# Designing a minibinder against RNA polymerase sigma 70

The binder covers a patch of bacterial RNA polymerase sigma 70 formed by two helices near the start of the sequence shown, the turn between them and a later loop. Leucines and alanines there sit among polar and charged side chains.

Target sequence: MQQAQLDLLVLAMQGGDRRAFSLLYQHYHRDLRRFAAYLLANPAVAEDLVQNVWLKVSQRIGRLNDPAVFTSWLYRAVRWEVLDYQKQVASQKQQPIDDAELIAASGPDYTQQHAANSDLAKAMAQLAVDERLVLQLHYLHELELSQIALILEIPTGTVKSRLHRARQQLQQQLQAQ

The starting design is a 63-residue helical minibinder: MTKKEREELREALKQMKKSPKGRKKWDDFLEEGGEFVMEYAKAQKSKKARKEFIKKLRGLNKK

Predicted complex (target, then binder):
Amino acid sequence: MQQAQLDLLVLAMQGGDRRAFSLLYQHYHRDLRRFAAYLLANPAVAEDLVQNVWLKVSQRIGRLNDPAVFTSWLYRAVRWEVLDYQKQVASQKQQPIDDAELIAASGPDYTQQHAANSDLAKAMAQLAVDERLVLQLHYLHELELSQIALILEIPTGTVKSRLHRARQQLQQQLQAQ
Amino acid sequence: MTKKEREELREALKQMKKSPKGRKKWDDFLEEGGEFVMEYAKAQKSKKARKEFIKKLRGLNKK
Repeated sequence: MQQAQLDLLVLAMQGGDRRAFSLLYQHYHRDLRRFAAYLLANPAVAEDLVQNVWLKVSQRIGRLNDPAVFTSWLYRAVRWEVLDYQKQVASQKQQPIDDAELIAASGPDYTQQHAANSDLAKAMAQLAVDERLVLQLHYLHELELSQIALILEIPTGTVKSRLHRARQQLQQQLQAQ
Repeated sequence: MTKKEREELREALKQMKKSPKGRKKWDDFLEEGGEFVMEYAKAQKSKKARKEFIKKLRGLNKK
């Protein structure tokens, strides 16, 4: 779907067009769920969180000034929804975290562990979390550096440096064979 | 585009869908992208093209 088409659908959704909303949902929903699942210690809740994001977006779309930033705005909303969920989970437990729970909460994605025997999966697992995140947003989600900067709320230069280090480390790991 | 120009465009889209001709053109856009994609892309590049697009949308409402 072309950017101009997406922009026009966003303008129409701002005007209350339900079919425009449905087409935006169909275009983005699967990728948003993948992004949320990547951020979560328990990816099983990703669908519910992304549904909450769509509800909030439908209420807040009128605040968006420029349709061209809708993608970044939407991904940023997913990031914040996950952060809020994890904060609520921590608050509900309100007890000392033992070492086993800390390790499990900070552990790598189970899907990546399942593929851990490939050279790429091993190299990805060695990247810092912030470097792996920008790599996924850029290559898996096909987002531009400026969009990633808006989603993560960091300078574009920081996105560039993290991406550079991630690529360099992957190249070194794969060439060491 | 400025905030005012985007609001004017959004209102023109809403009004043009009230007529049978405008609604048919909107349905064609939702199915295929169609001429509206190209017209909006031109409107993003030029204030004159943007004014012409808004004028076209308003013309669809009157019929």

All structures and binding outcomes here are computed, not measured in the lab. Each trial changes the parent sequence, the best design so far. Residues belong to the binder unless labelled as the target's.

## Trial 1: K17E and F36W

K17 forms a salt bridge with target D17, while F36 grazes target L8. The predicted consequence of K17E with F36W is a loss of binding. No reliable pose emerges. Glutamate may repel the aspartate, though the bulkier tryptophan could also contribute.

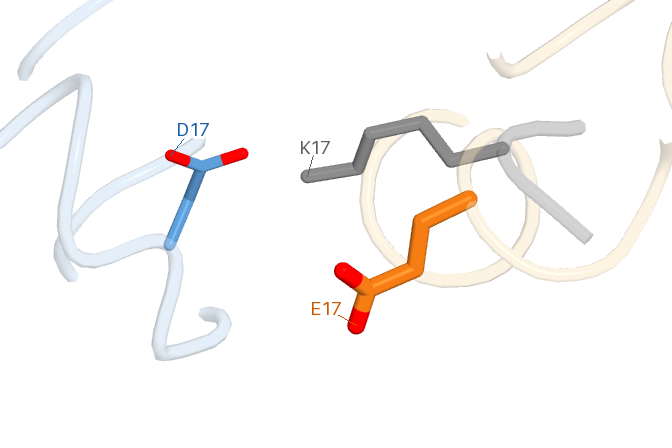
K17E beside target D17, with the old side chain gray, the new one orange and target residues blue. Each close-up shows one of several predicted models, with close polar atoms joined by dashes; only those that persist from model to model count as bonds in the text.

## Trial 2: R6K and Y40A

R6 lies against target N65, D66 and P67, hydrogen bonding to the N65 backbone. Y40 covers target A4, D7, L8 and L11. Placed in the parent sequence, R6K and Y40A shift predicted binding unfavorably. The pose is uncertain, but removing the ring's broad contact is a plausible cause.

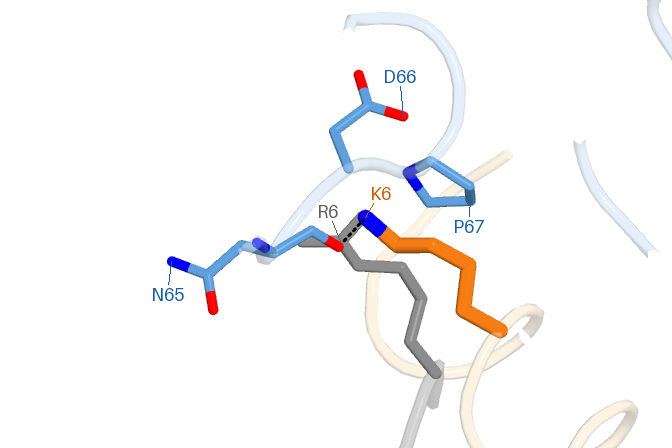
R6K with target N65, D66 and P67.

## Trial 3: G33D and Q44K

G33, in a loop, brushes target Q5, and Q44 hydrogen bonds to target D7. The short version for G33D with Q44K is likely worse binding. The model cannot place this variant with confidence. Lysine should suit an aspartate, so the loop may miss glycine's flexibility.

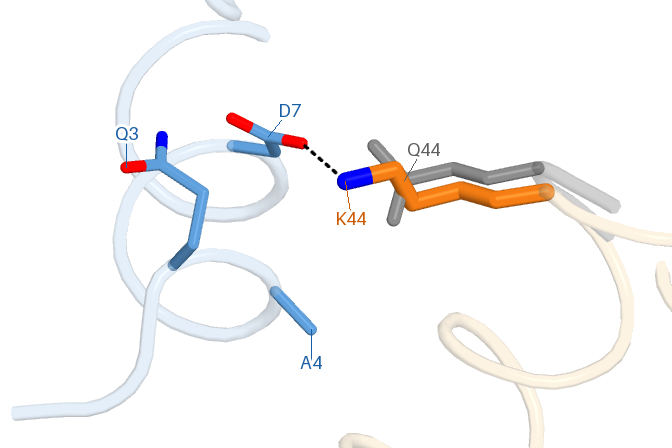
Q44K with target Q3, A4 and D7.

## Trial 4: L13F and G33R

L13 rests on target L11, and G33 has only its faint contact with target Q5. The computed binding call for L13F with G33R is a loss. Without a dependable pose, crowding by phenylalanine and disturbance of the glycine loop both remain possible.

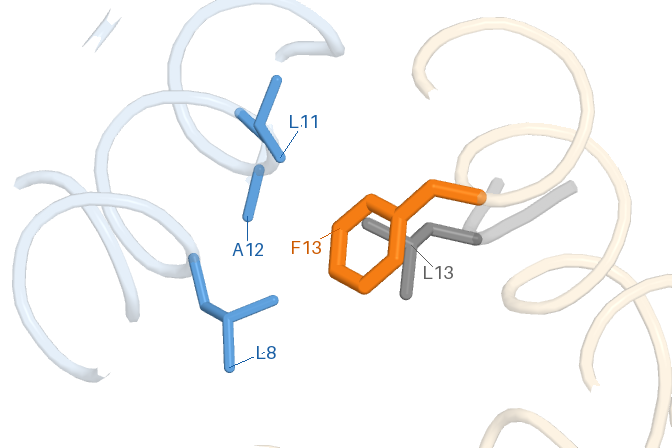
L13F with target L8, L11 and A12.

## Trial 5: K14L and W26R

K14 has no steady partner. W26 contacts target L8 and A12 and hydrogen bonds to target D17. K14L with W26R brings a predicted loss in complex formation. No convincing pose results; arginine probably replaces the ring poorly against nonpolar residues.

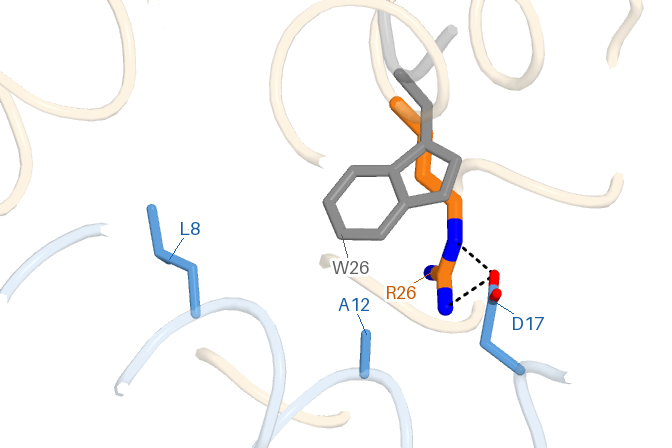
W26R with target L8, A12 and D17.

## Trial 6: K14E and F29V

K14 lacks a lasting contact, whereas F29 lies across target Q5, L8 and L9. K14E and F29V leave predicted binding about where it was, and the starting design remains the parent sequence.

E14 touches target G15, V29 makes a backbone hydrogen bond with target Q5, and R6 gains a salt bridge to target D66. These may offset lost packing and the approach of R23 to the similarly charged target R19.

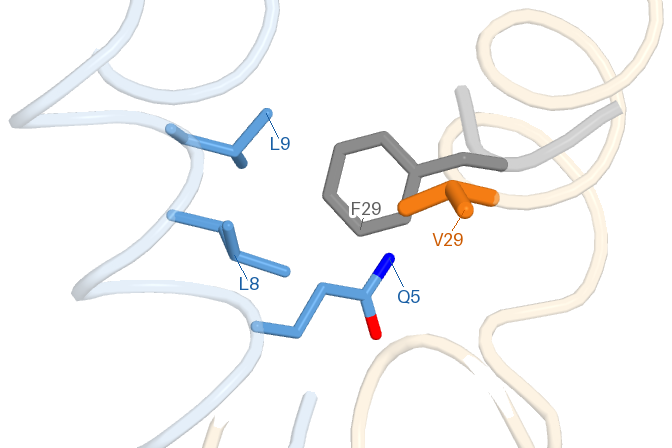
F29V with target Q5, L8 and L9.

## Trial 7: R6M and R10V

R6 meets the target's N65–P67 loop, and R10 lies along target L11, Q14 and G15. In short, R6M with R10V likely gives much better binding. Both changes enter the parent sequence.

M6 gives up the hydrogen bond but retains the loop contacts and adds target L11 and L64. V10 keeps target L11 and Q14, while M1 and K3 settle against the loop. Nonpolar side chains probably suit these leucines better than arginines do, though neither change is tested alone.

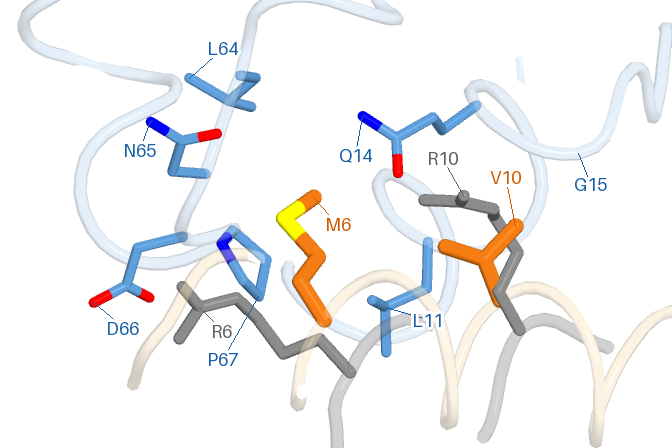
R6M and R10V with target L11, Q14, G15 and L64–P67.

## Trial 8: L30R and F53I

L30 sits against target R19 and L23, and F53 only skims target L8. For L30R with F53I, the modelled binding call is a large loss. No trustworthy pose appears. Arginine would bring positive charge near target R19, and isoleucine might disturb the binder's own core.

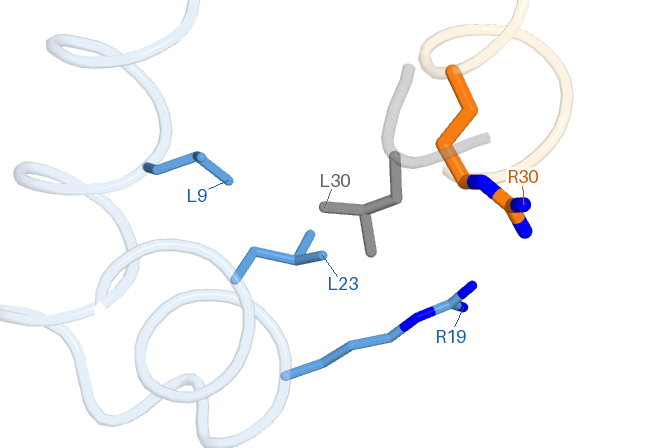
L30R with target L9, R19 and L23, the variant overlaid on the earlier design's pose.

## Trial 9: L13V and K17R

L13 contacts target L11, and K17 pairs with target D17. The predicted consequence of L13V with K17R is a large loss of binding. The pose is unresolved. Both changes preserve chemical character, which suggests that length or shape matters at one or both positions.

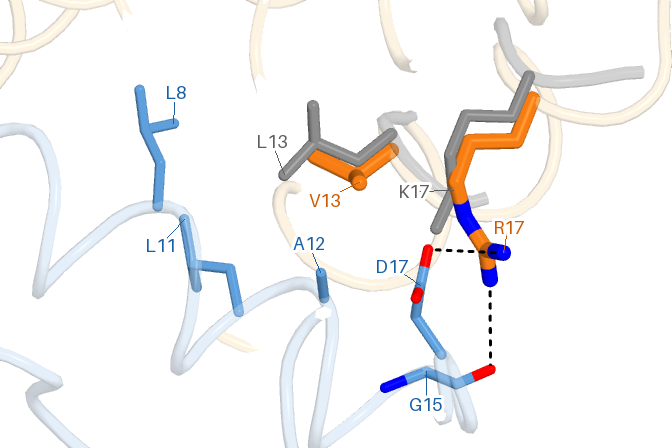
K17R and L13V with target L8, L11, A12, G15 and D17.

## Trial 10: L13K and L30K

These leucines meet target L11 and target R19 and L23, respectively. In the parent sequence, L13K and L30K shift predicted binding sharply downward. The model finds no settled pose, plausibly because both changes put charge against nonpolar surface.

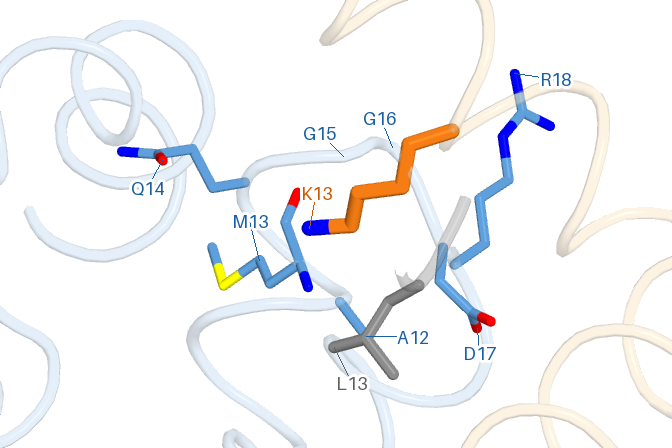
L13K with target A12 through R18, the variant overlaid on the earlier design's pose.

## Trial 11: F29A and Q44K

F29 covers target Q5, L8 and L9, while Q44 hydrogen bonds to target D7. For F29A with Q44K, the short version is likely worse binding.

K44 forms a salt bridge with target D7, but A29 scarcely reaches target Q5, and M6 loses target L11. The new ion pair apparently cannot repay the lost packing. Valine was tolerated at 29 in another pairing, so alanine may simply be too small.

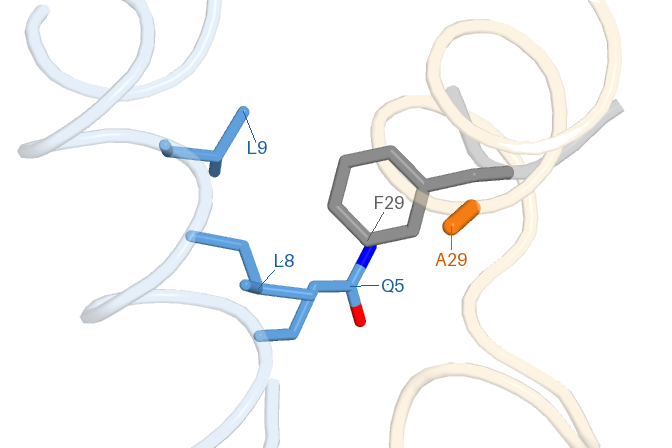
F29A with target Q5, L8 and L9.

## Trial 12: W26Y and L30Y

W26 touches target A12 and hydrogen bonds to target D17. L30 contacts target R19 and L23. The computed binding call for W26Y with L30Y is a large gain, and both changes are carried forward.

Both tyrosines hydrogen bond to target D17. Y30 also spans target L9, R19 and L23 and makes a backbone hydrogen bond with target Q5. F29 gains target A12, while Q44 loses its bond to target D7. Tyrosine probably fits because its ring covers nonpolar surface while its hydroxyl reaches the aspartate.

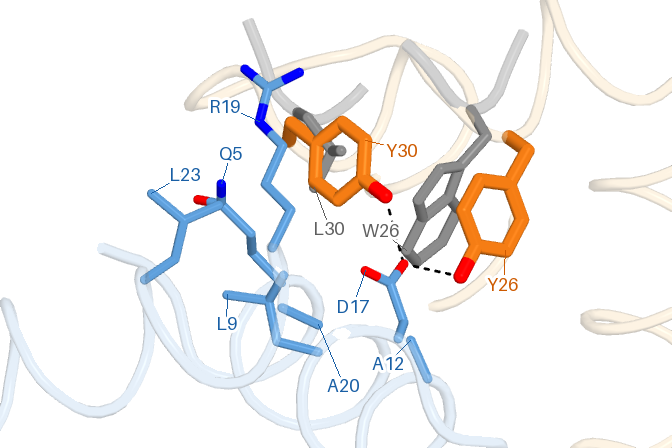
L30Y and W26Y with target Q5, L9, A12, D17, R19, A20 and L23.

## Trial 13: D27N and S46T

Neither D27 nor S46 holds a steady target contact in the parent sequence. D27N with S46T makes essentially no predicted difference to complex formation, and neither is kept. The new residues also stay clear of the target, which likely explains the tolerance.

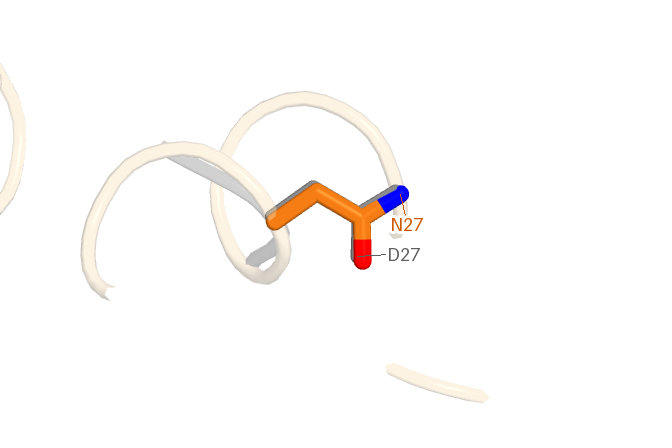
D27N, with no target residue close enough to draw.

## Trial 14: Y26W and E39D

Y26 lies against target D17 and hydrogen bonds to it, while E39 has no stable partner. Y26W and E39D shift predicted binding very unfavorably.

W26 keeps the hydrogen bond and touches target A12, but backbone bonds from M1 to target D66 and F29 to target Q5 disappear. The larger ring may unseat the binder. D39 makes no steady contact, yet could weaken its helix.

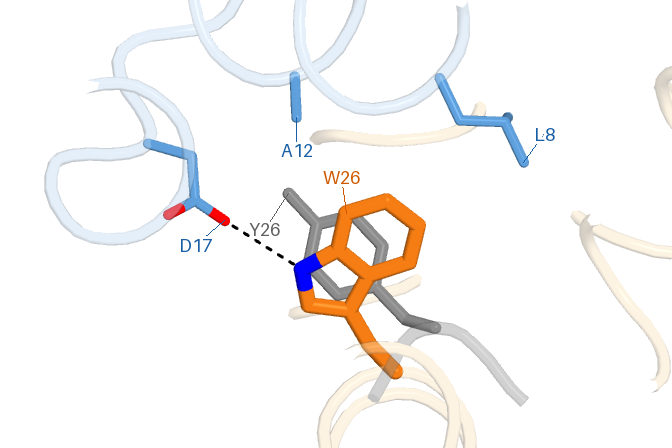
Y26W with target L8, A12 and D17.

## Trial 15: F29A and Y30V

F29 covers target L8, L9 and A12, and Y30 reaches target L9, D17, R19 and L23. Both make backbone hydrogen bonds with target Q5. In short, F29A with Y30V likely gives much worse binding.

A29 retains only a glancing contact with target Q5. V30 keeps its backbone bond and touches target L8 and L9, but misses D17, R19 and L23. K17 loses its salt bridge, although E31 gains one with target R19. The smaller side chains probably leave this surface underfilled.

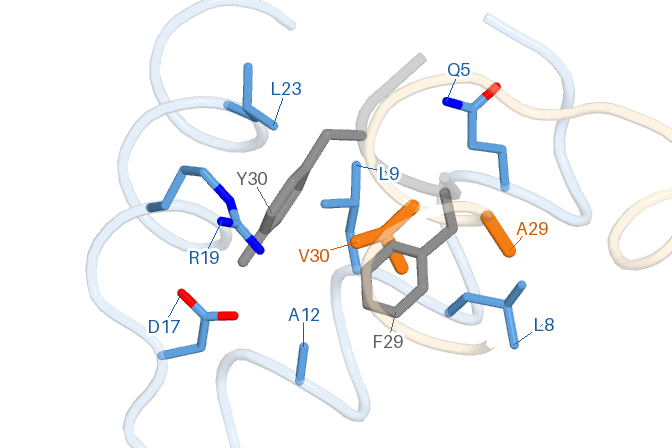
Y30V and F29A with target Q5, L8, L9, A12, D17, R19 and L23.

## Trial 16: V10H and M38Q

V10 contacts target L11 and Q14, and M38 just brushes target Q2. The modelled binding call for V10H with M38Q is a large loss.

H10 touches target L11 and P67, while M1 and K3 lose their contacts with the target loop. Q38 remains marginal. Histidine may displace the binder's N-terminus, though its effect is not isolated.

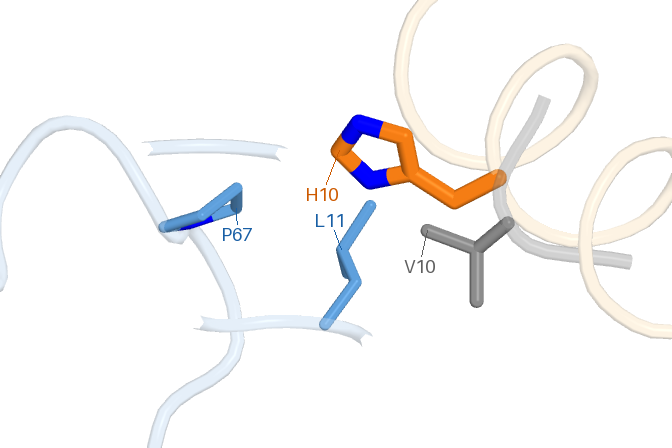
V10H with target L11 and P67, the old binder overlaid on the new pose.

## What this target wants from a binder

The best design comes from trial 12 and carries R6M, R10V, W26Y and L30Y. Its interface is modelled with confidence, and its predicted binding is far better than that of the starting design.

Final sequence: MTKKEMEELVEALKQMKKSPKGRKKYDDFYEEGGEFVMEYAKAQKSKKARKEFIKKLRGLNKK

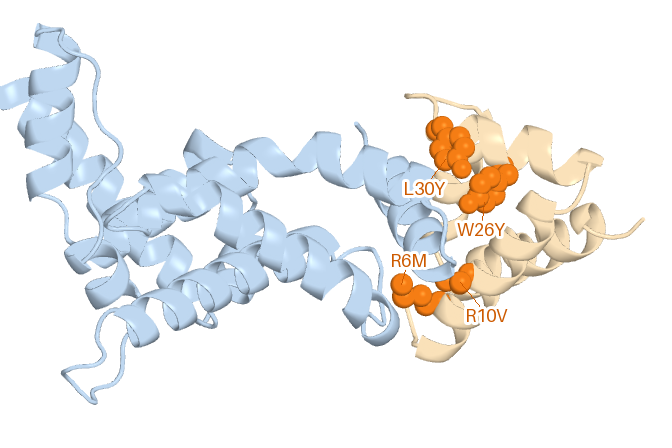
The final complex, with the target pale blue, the binder pale orange and side chains that differ from the start as orange spheres.

Because changes come in pairs, preferences at single positions are inferences. The predictions favor nonpolar coverage of target L11 by M6, L9, V10 and L13, with methionine also reaching the target's L64–P67 loop. They favor tyrosines at 26 and 30, alongside lysine at 17, around target D17. F29 and Y40 supply broad rings over target L8 and its neighbors.

The predictions disfavor variants with positive charge at 26 or 30, alanine at 29 or 40, histidine at 10, or the tested replacements for L13, K17 and G33. Conservative changes at 27 and 46 appear neutral, and a polar contact from 44 to target D7 appears less valuable than preserving the central packing.